Fitting a helical minibinder to a DUF4313 domain

How can a small helical protein grip a site that mixes exposed aromatic rings, aliphatic side chains and charged groups? It has to cover the nonpolar surfaces without stranding polar atoms away from water or a partner. The target here is a DUF4313 domain-containing protein from Myroides. All structures and outcomes below are computed rather than measured, so real binding may differ.

Target: MPMKKKLRTLRVDNSEYLYSIGGTYIADTEESIFIMRIFVDKYSKYALFVHFRVLDDYYVGNPLNHGVLLYNTALEKEIVVNLNRPLFIRLALDYGLEQGWRPTKERLELDGLDLLVQHGYQIDKLLKKTYSK

Starting binder, 93 residues: SAEERRNRIEALLRAQALHKKMRALIAHPDSFTPGQRAKLIENMGLFLEHVQEVVVDPEVKRVADPARFDELAAAGDLEGMARQFERLVEQLQ

Co-folded model of the target and the binder:
Amino acid sequence: MPMKKKLRTLRVDNSEYLYSIGGTYIADTEESIFIMRIFVDKYSKYALFVHFRVLDDYYVGNPLNHGVLLYNTALEKEIVVNLNRPLFIRLALDYGLEQGWRPTKERLELDGLDLLVQHGYQIDKLLKKTYSK
Amino acid sequence: SAEERRNRIEALLRAQALHKKMRALIAHPDSFTPGQRAKLIENMGLFLEHVQEVVVDPEVKRVADPARFDELAAAGDLEGMARQFERLVEQLQ
């Protein structure tokens, strides 16, 4: 189901970014994608996209949109992860900049599951497993 | 056990999400198609059956009563369905 996007502002040092959150559903694989879109004003065609493609929850849709319990190996405990928290938007921006995103020159698409793993989250239960059986 | 605690936390997160969706339907019914409304009600009922299977706390099971939910759904009582889920969330906390 398409959601109405709300445009918000993120200020980092002397830079200002705009962002929106969206999503899509993939019926063929019963997956959903949580999508962060980040850009600088007037340069929206060069946006940073961070995609979180996961198994859709039968009852509630994308588990990262509503909260899901994930083990974090760095913290050695289970954490409820909800990507709507501003913490994760800032982490996605920092990840894009670290990967060389140039907000006035290029569009960039990154895998948000890599971002979660980088920060210690185990994501196995979010993934569709394929085995030769 | 650790598995029982995880099941309870995950049930809480889902119950909160479903409760919020029902409140949104009540507040903005024209934002939902008839199919979306029917699917939400179906998912809520199936979720209560799931809670009966995975949560062991008898007070939670008493509130997560699928037969009561089915009566409310048959009556078209959206507020009643939302209140049942509100009580479920309270018991899961």

The binder's first helix lies along the target's Asp57 to Val60 loop and reaches the strands carrying Leu69 and Val80. Its second helix faces the target's Tyr58 and Tyr59. Each round alters the template, meaning the best binder so far, and is judged against it.

Round 1 changes lysine 21 to glutamine and leucine 46 to alanine. The lysine grazes the target's Val60, and the leucine rests on its Tyr58. The modelled interface improves, and this becomes the template. Gln21 packs against the target's Met1 and hydrogen-bonds to the Val60 backbone, while Ala46 only brushes Tyr58 and Tyr59. The binder's Asn43 also gains packing and a backbone hydrogen bond with Tyr59. A smaller residue at 46 may let the loop settle closer, but neither substitution can be credited alone.

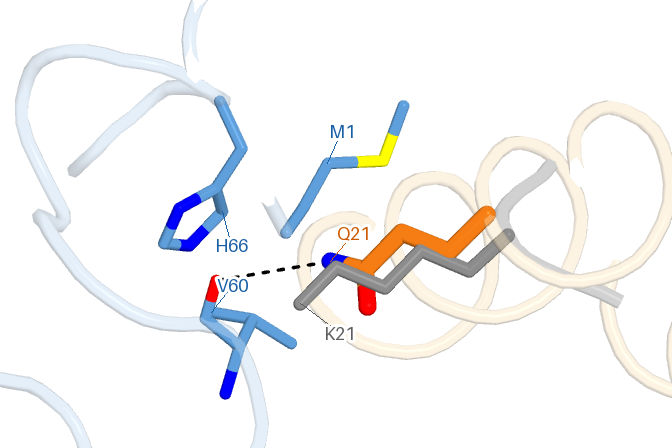
Lysine 21 to glutamine beside the target's Met1, Val60 and His66, with the old side chain gray, the new one orange and target residues blue. Dashes in these pictures mark polar contacts in a single prediction; the text follows the consensus of the predictions, so the two can differ.

Round 2 takes glutamate 4 to aspartate, at a first-helix position with no steady target contact. The modelled interface is essentially unchanged, so the template stays. The shorter acid finds no partner either.

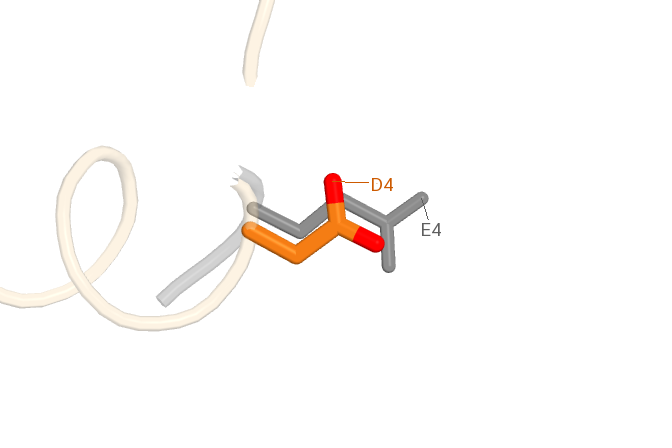
Glutamate 4 to aspartate, with no target residue near enough to draw.

In round 3, phenylalanine 47 to tyrosine adds a hydroxyl to a ring that sits on the target's Tyr59. The result is about level, and phenylalanine stays. The new ring still packs there, although the binder's Leu18 loses its own contact with Tyr59. The hydroxyl appears to add nothing.

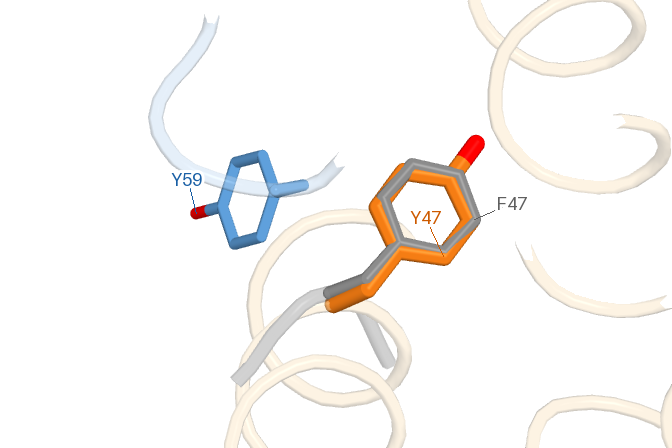
Phenylalanine 47 to tyrosine beside the target's Tyr59.

Round 4 tries leucine 13 to tyrosine, where the leucine nestles against the target's Val68 and Val80. The modelled interface deteriorates sharply. The tyrosine keeps only Val80, and the binder's Asn43 loses both interactions with Tyr59. The ring is probably too bulky here and shifts the binder enough to disturb the second helix's contacts.

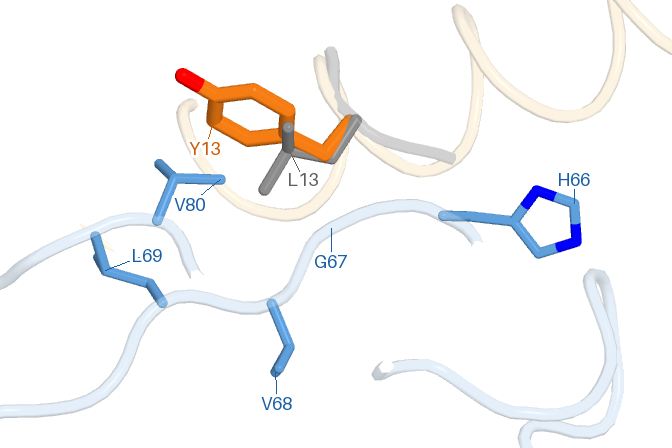
Leucine 13 to tyrosine amid the target's His66, Gly67, Val68, Leu69 and Val80.

Round 5, glutamate 10 to glutamine, neutralizes a residue that forms a salt bridge with the target's Lys125. The modelled interface deteriorates, and glutamate is kept. Gln10 hydrogen-bonds to the backbone of the target's Leu69 instead, apparently a poor trade for the charge pair.

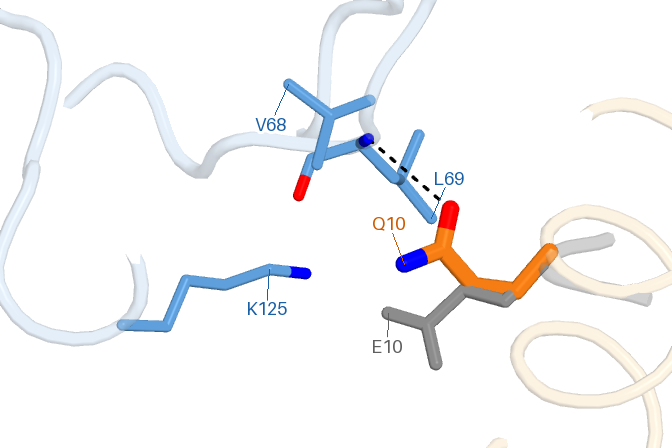
Glutamate 10 to glutamine near the target's Val68, Leu69 and Lys125.

Round 6 shortens glutamine 36 to asparagine, on a part of the second helix with no lasting hold on the target. Little changes, and the template stands. The asparagine is just as unengaged.

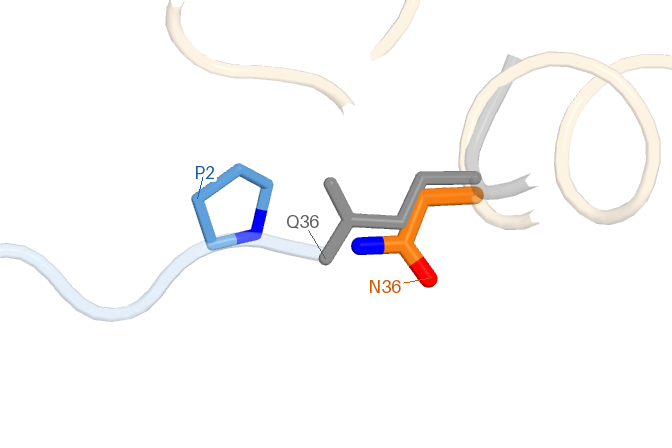
Glutamine 36 to asparagine, shown with the target's Pro2.

Round 7 changes lysine 39 to arginine; the lysine only skims the target's Tyr58. The modelled interface holds steady, and lysine remains. Arginine skims the same ring, and new packing between the binder's Arg6 and the target's Leu69 brings no clear benefit.

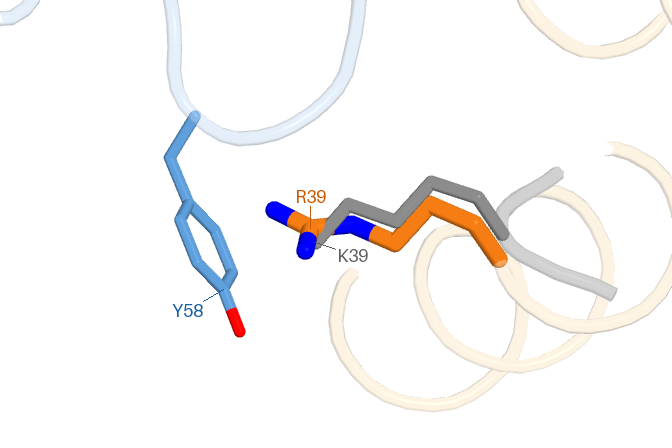
Lysine 39 to arginine beside the target's Tyr58.

Round 8 is asparagine 43 to arginine. The asparagine packs on the target's Tyr59 and hydrogen-bonds to its backbone. Here the modelled interface improves, and the substitution joins the template. Arg43 bonds to the Tyr58 backbone and lies against both tyrosines. Elsewhere on the binder, Glu42 gains a hydrogen bond to Tyr58, Arg14 packs on Tyr59, and Arg6 meets Leu69. Arginine's long chain and flat guanidinium group suit aromatic rings, which may explain the fuller enclosure of the loop.

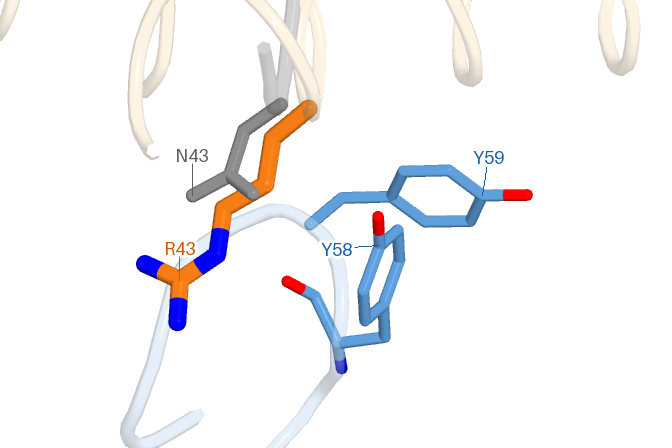
Asparagine 43 to arginine beside the target's Tyr58 and Tyr59.

Round 9 enlarges leucine 18 to phenylalanine, where the leucine touches the target's Tyr59 and Val60. The modelled interface deteriorates, so leucine stays. Phe18 reaches the same two residues, but the binder's Glu42 loses its bond to Tyr58 and Arg43 comes off Tyr59. The larger ring likely crowds the loop.

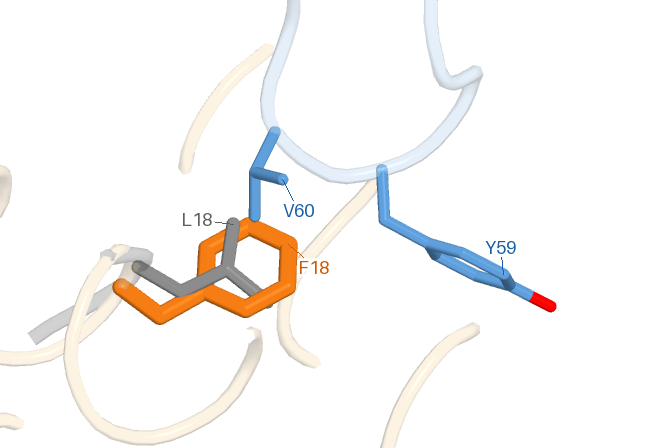
Leucine 18 to phenylalanine beside the target's Tyr59 and Val60.

Round 10 reverses a charge on the fourth helix, glutamate 71 to arginine, at a position with no regular target contact. The modelled interface improves, and Arg71 is carried forward. It makes no steady contact either, so the contacts do not explain the gain.

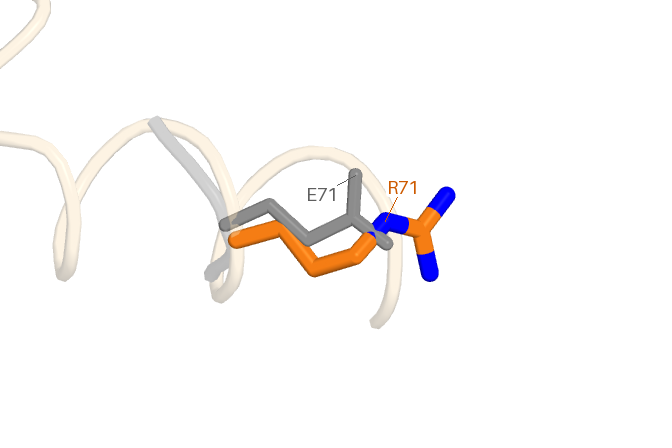
Glutamate 71 to arginine, with no target residue close enough to show.

Round 11 changes glycine 35 to alanine, another second-helix position that does not engage the target. No real difference emerges, and glycine stays. Alanine generally favors helices, but its methyl group finds nothing on the target to touch.

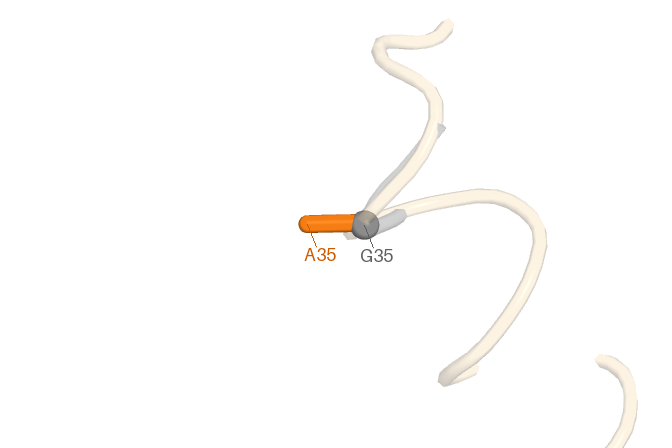
Glycine 35 to alanine, with no target residue within drawing range.

Round 12 combines arginine 14 to aspartate with alanine 46 to glycine. The arginine pairs with the target's Asp57 and packs on Tyr59 and Val60, while the alanine lightly touches both tyrosines. The modelled interface deteriorates badly. Asp14 puts a negative charge close to Asp57 and retains only the Val60 packing, and Gly46 just brushes Tyr59. Repulsion in place of a salt bridge is the likeliest cause, though glycine may also loosen the helix, and the two effects cannot be separated.

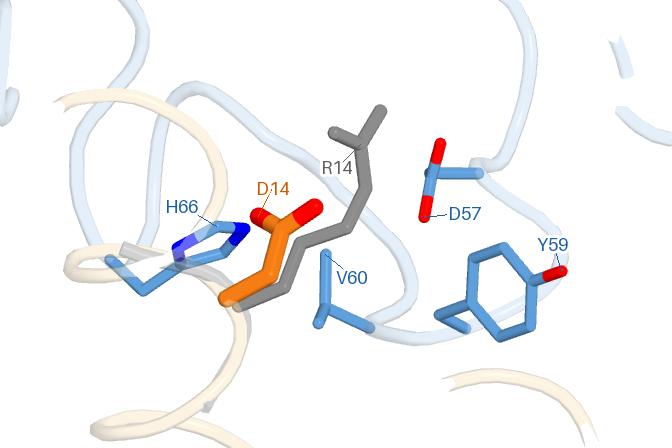
Arginine 14 to aspartate near the target's Asp57, Tyr59, Val60 and His66.

Round 13 takes glutamine 16 to glutamate, at a first-helix position lacking a stable target contact. The modelled interface is much the same, as the template continues unaltered. The added charge has no target partner.

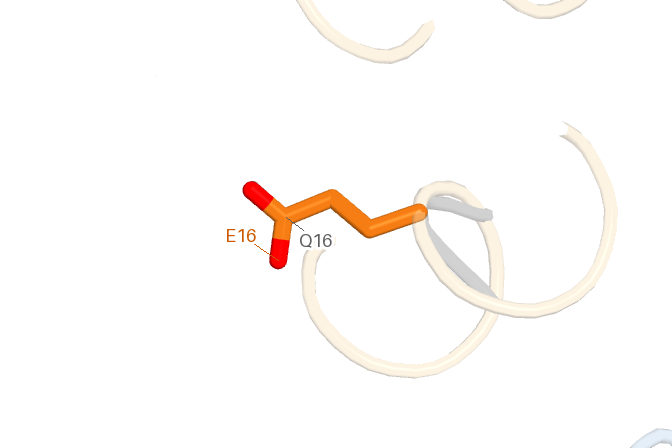
Glutamine 16 to glutamate, with no target residue nearby to draw.

Round 14 tests arginine 6 to leucine. In the current template, this arginine packs against the target's Glu78. The modelled interface deteriorates, and arginine is retained. Leucine makes only glancing contact with Leu69 and Glu78. It probably lacks the reach, and it also removes a positive charge from beside an acid.

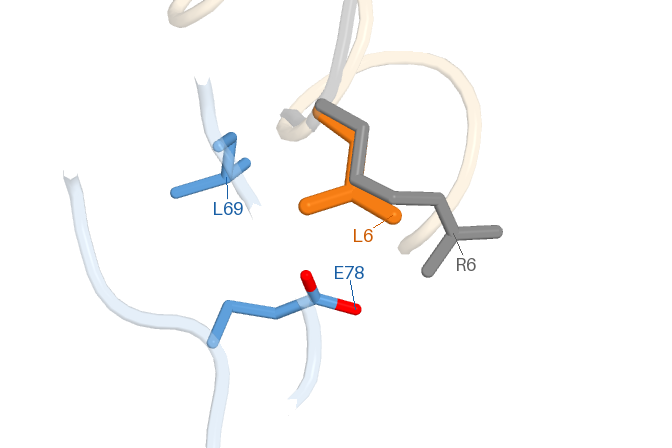
Arginine 6 to leucine near the target's Leu69 and Glu78.

Round 15 restores two starting residues, arginine 43 to asparagine and alanine 46 to leucine. The arginine spans both target tyrosines and bonds to the Tyr58 backbone, while the alanine grazes them. With this pair, the modelled interface deteriorates. Asn43 returns to Tyr59 and Leu46 to Tyr58, while the binder loses Arg14's packing on Tyr59 and Glu42's bond to Tyr58. This fits the benefit of arginine in round 8, but leaves the separate effect of position 46 unresolved.

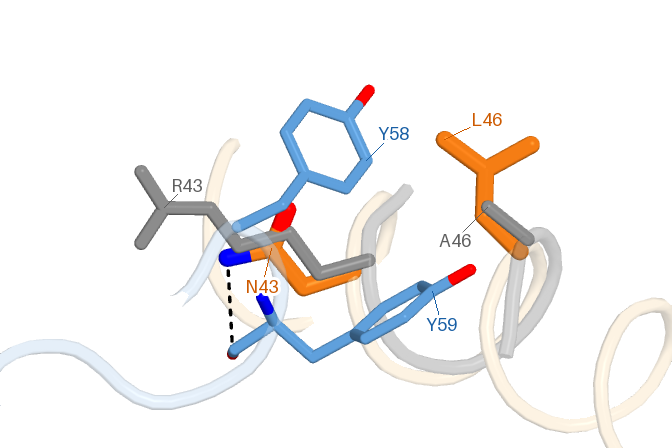
Arginine 43 to asparagine and alanine 46 to leucine beside the target's Tyr58 and Tyr59.

Round 16 pairs isoleucine 9 to valine with leucine 13 to methionine. The isoleucine lies on the target's Leu69, and the leucine on Val68 and Val80. The modelled interface deteriorates, and both originals stay. Val9 still reaches Leu69, but Met13 trades the two valines for Gly67. That lost nonpolar packing is a plausible reason, though the smaller residue at 9 may contribute.

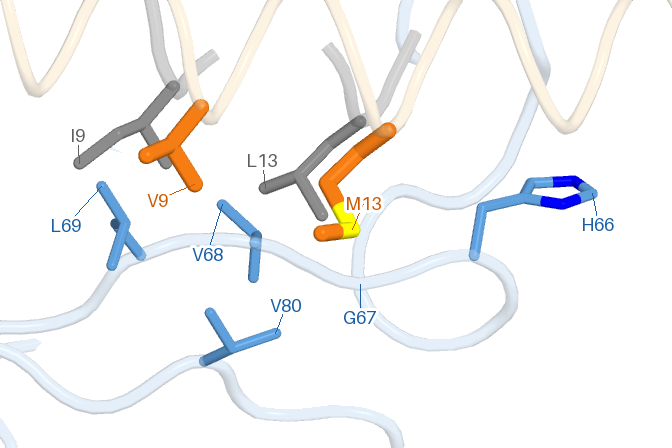
Isoleucine 9 to valine and leucine 13 to methionine near the target's His66, Gly67, Val68, Leu69 and Val80.

The best design overall is the template from round 10, carrying Gln21, Arg43, Ala46 and Arg71. Its modelled interface is far better than the starting one and is predicted with confidence.

Final binder: SAEERRNRIEALLRAQALHKQMRALIAHPDSFTPGQRAKLIERMGAFLEHVQEVVVDPEVKRVADPARFDRLAAAGDLEGMARQFERLVEQLQ

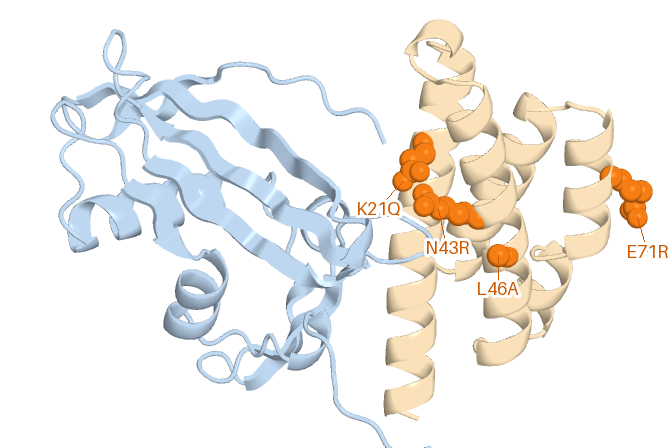
The final complex, with the target pale blue, the binder pale orange and side chains that differ from the start as orange spheres.

The predictions favor a first helix with moderately sized nonpolar side chains: Ile9 on the target's Leu69, Leu13 on Val68 and Val80, Ala17 on Val60 and His66, and Leu18 on Tyr59 and Val60. Around these, they favor complementary charges, with the binder's Arg6 beside Glu78, Glu10 paired with Lys125 and Arg14 with Asp57. The binder's Gln21 adds a hydrogen bond to the Val60 backbone.

On the second helix, the predictions favor enclosing the target's two tyrosines, with Arg43 across both, Glu42 bonding to Tyr58, and Phe47 and His50 against Tyr59. Alanine at 46 fits this arrangement, and Arg71 helps for unexplained reasons. Conservative changes at binder positions 4, 16, 35, 36, 39 and 47 matter little. The things to avoid are aromatic bulk at 13 or 18, removing the charge at 6 or 10, and probably an acid facing the target's Asp57.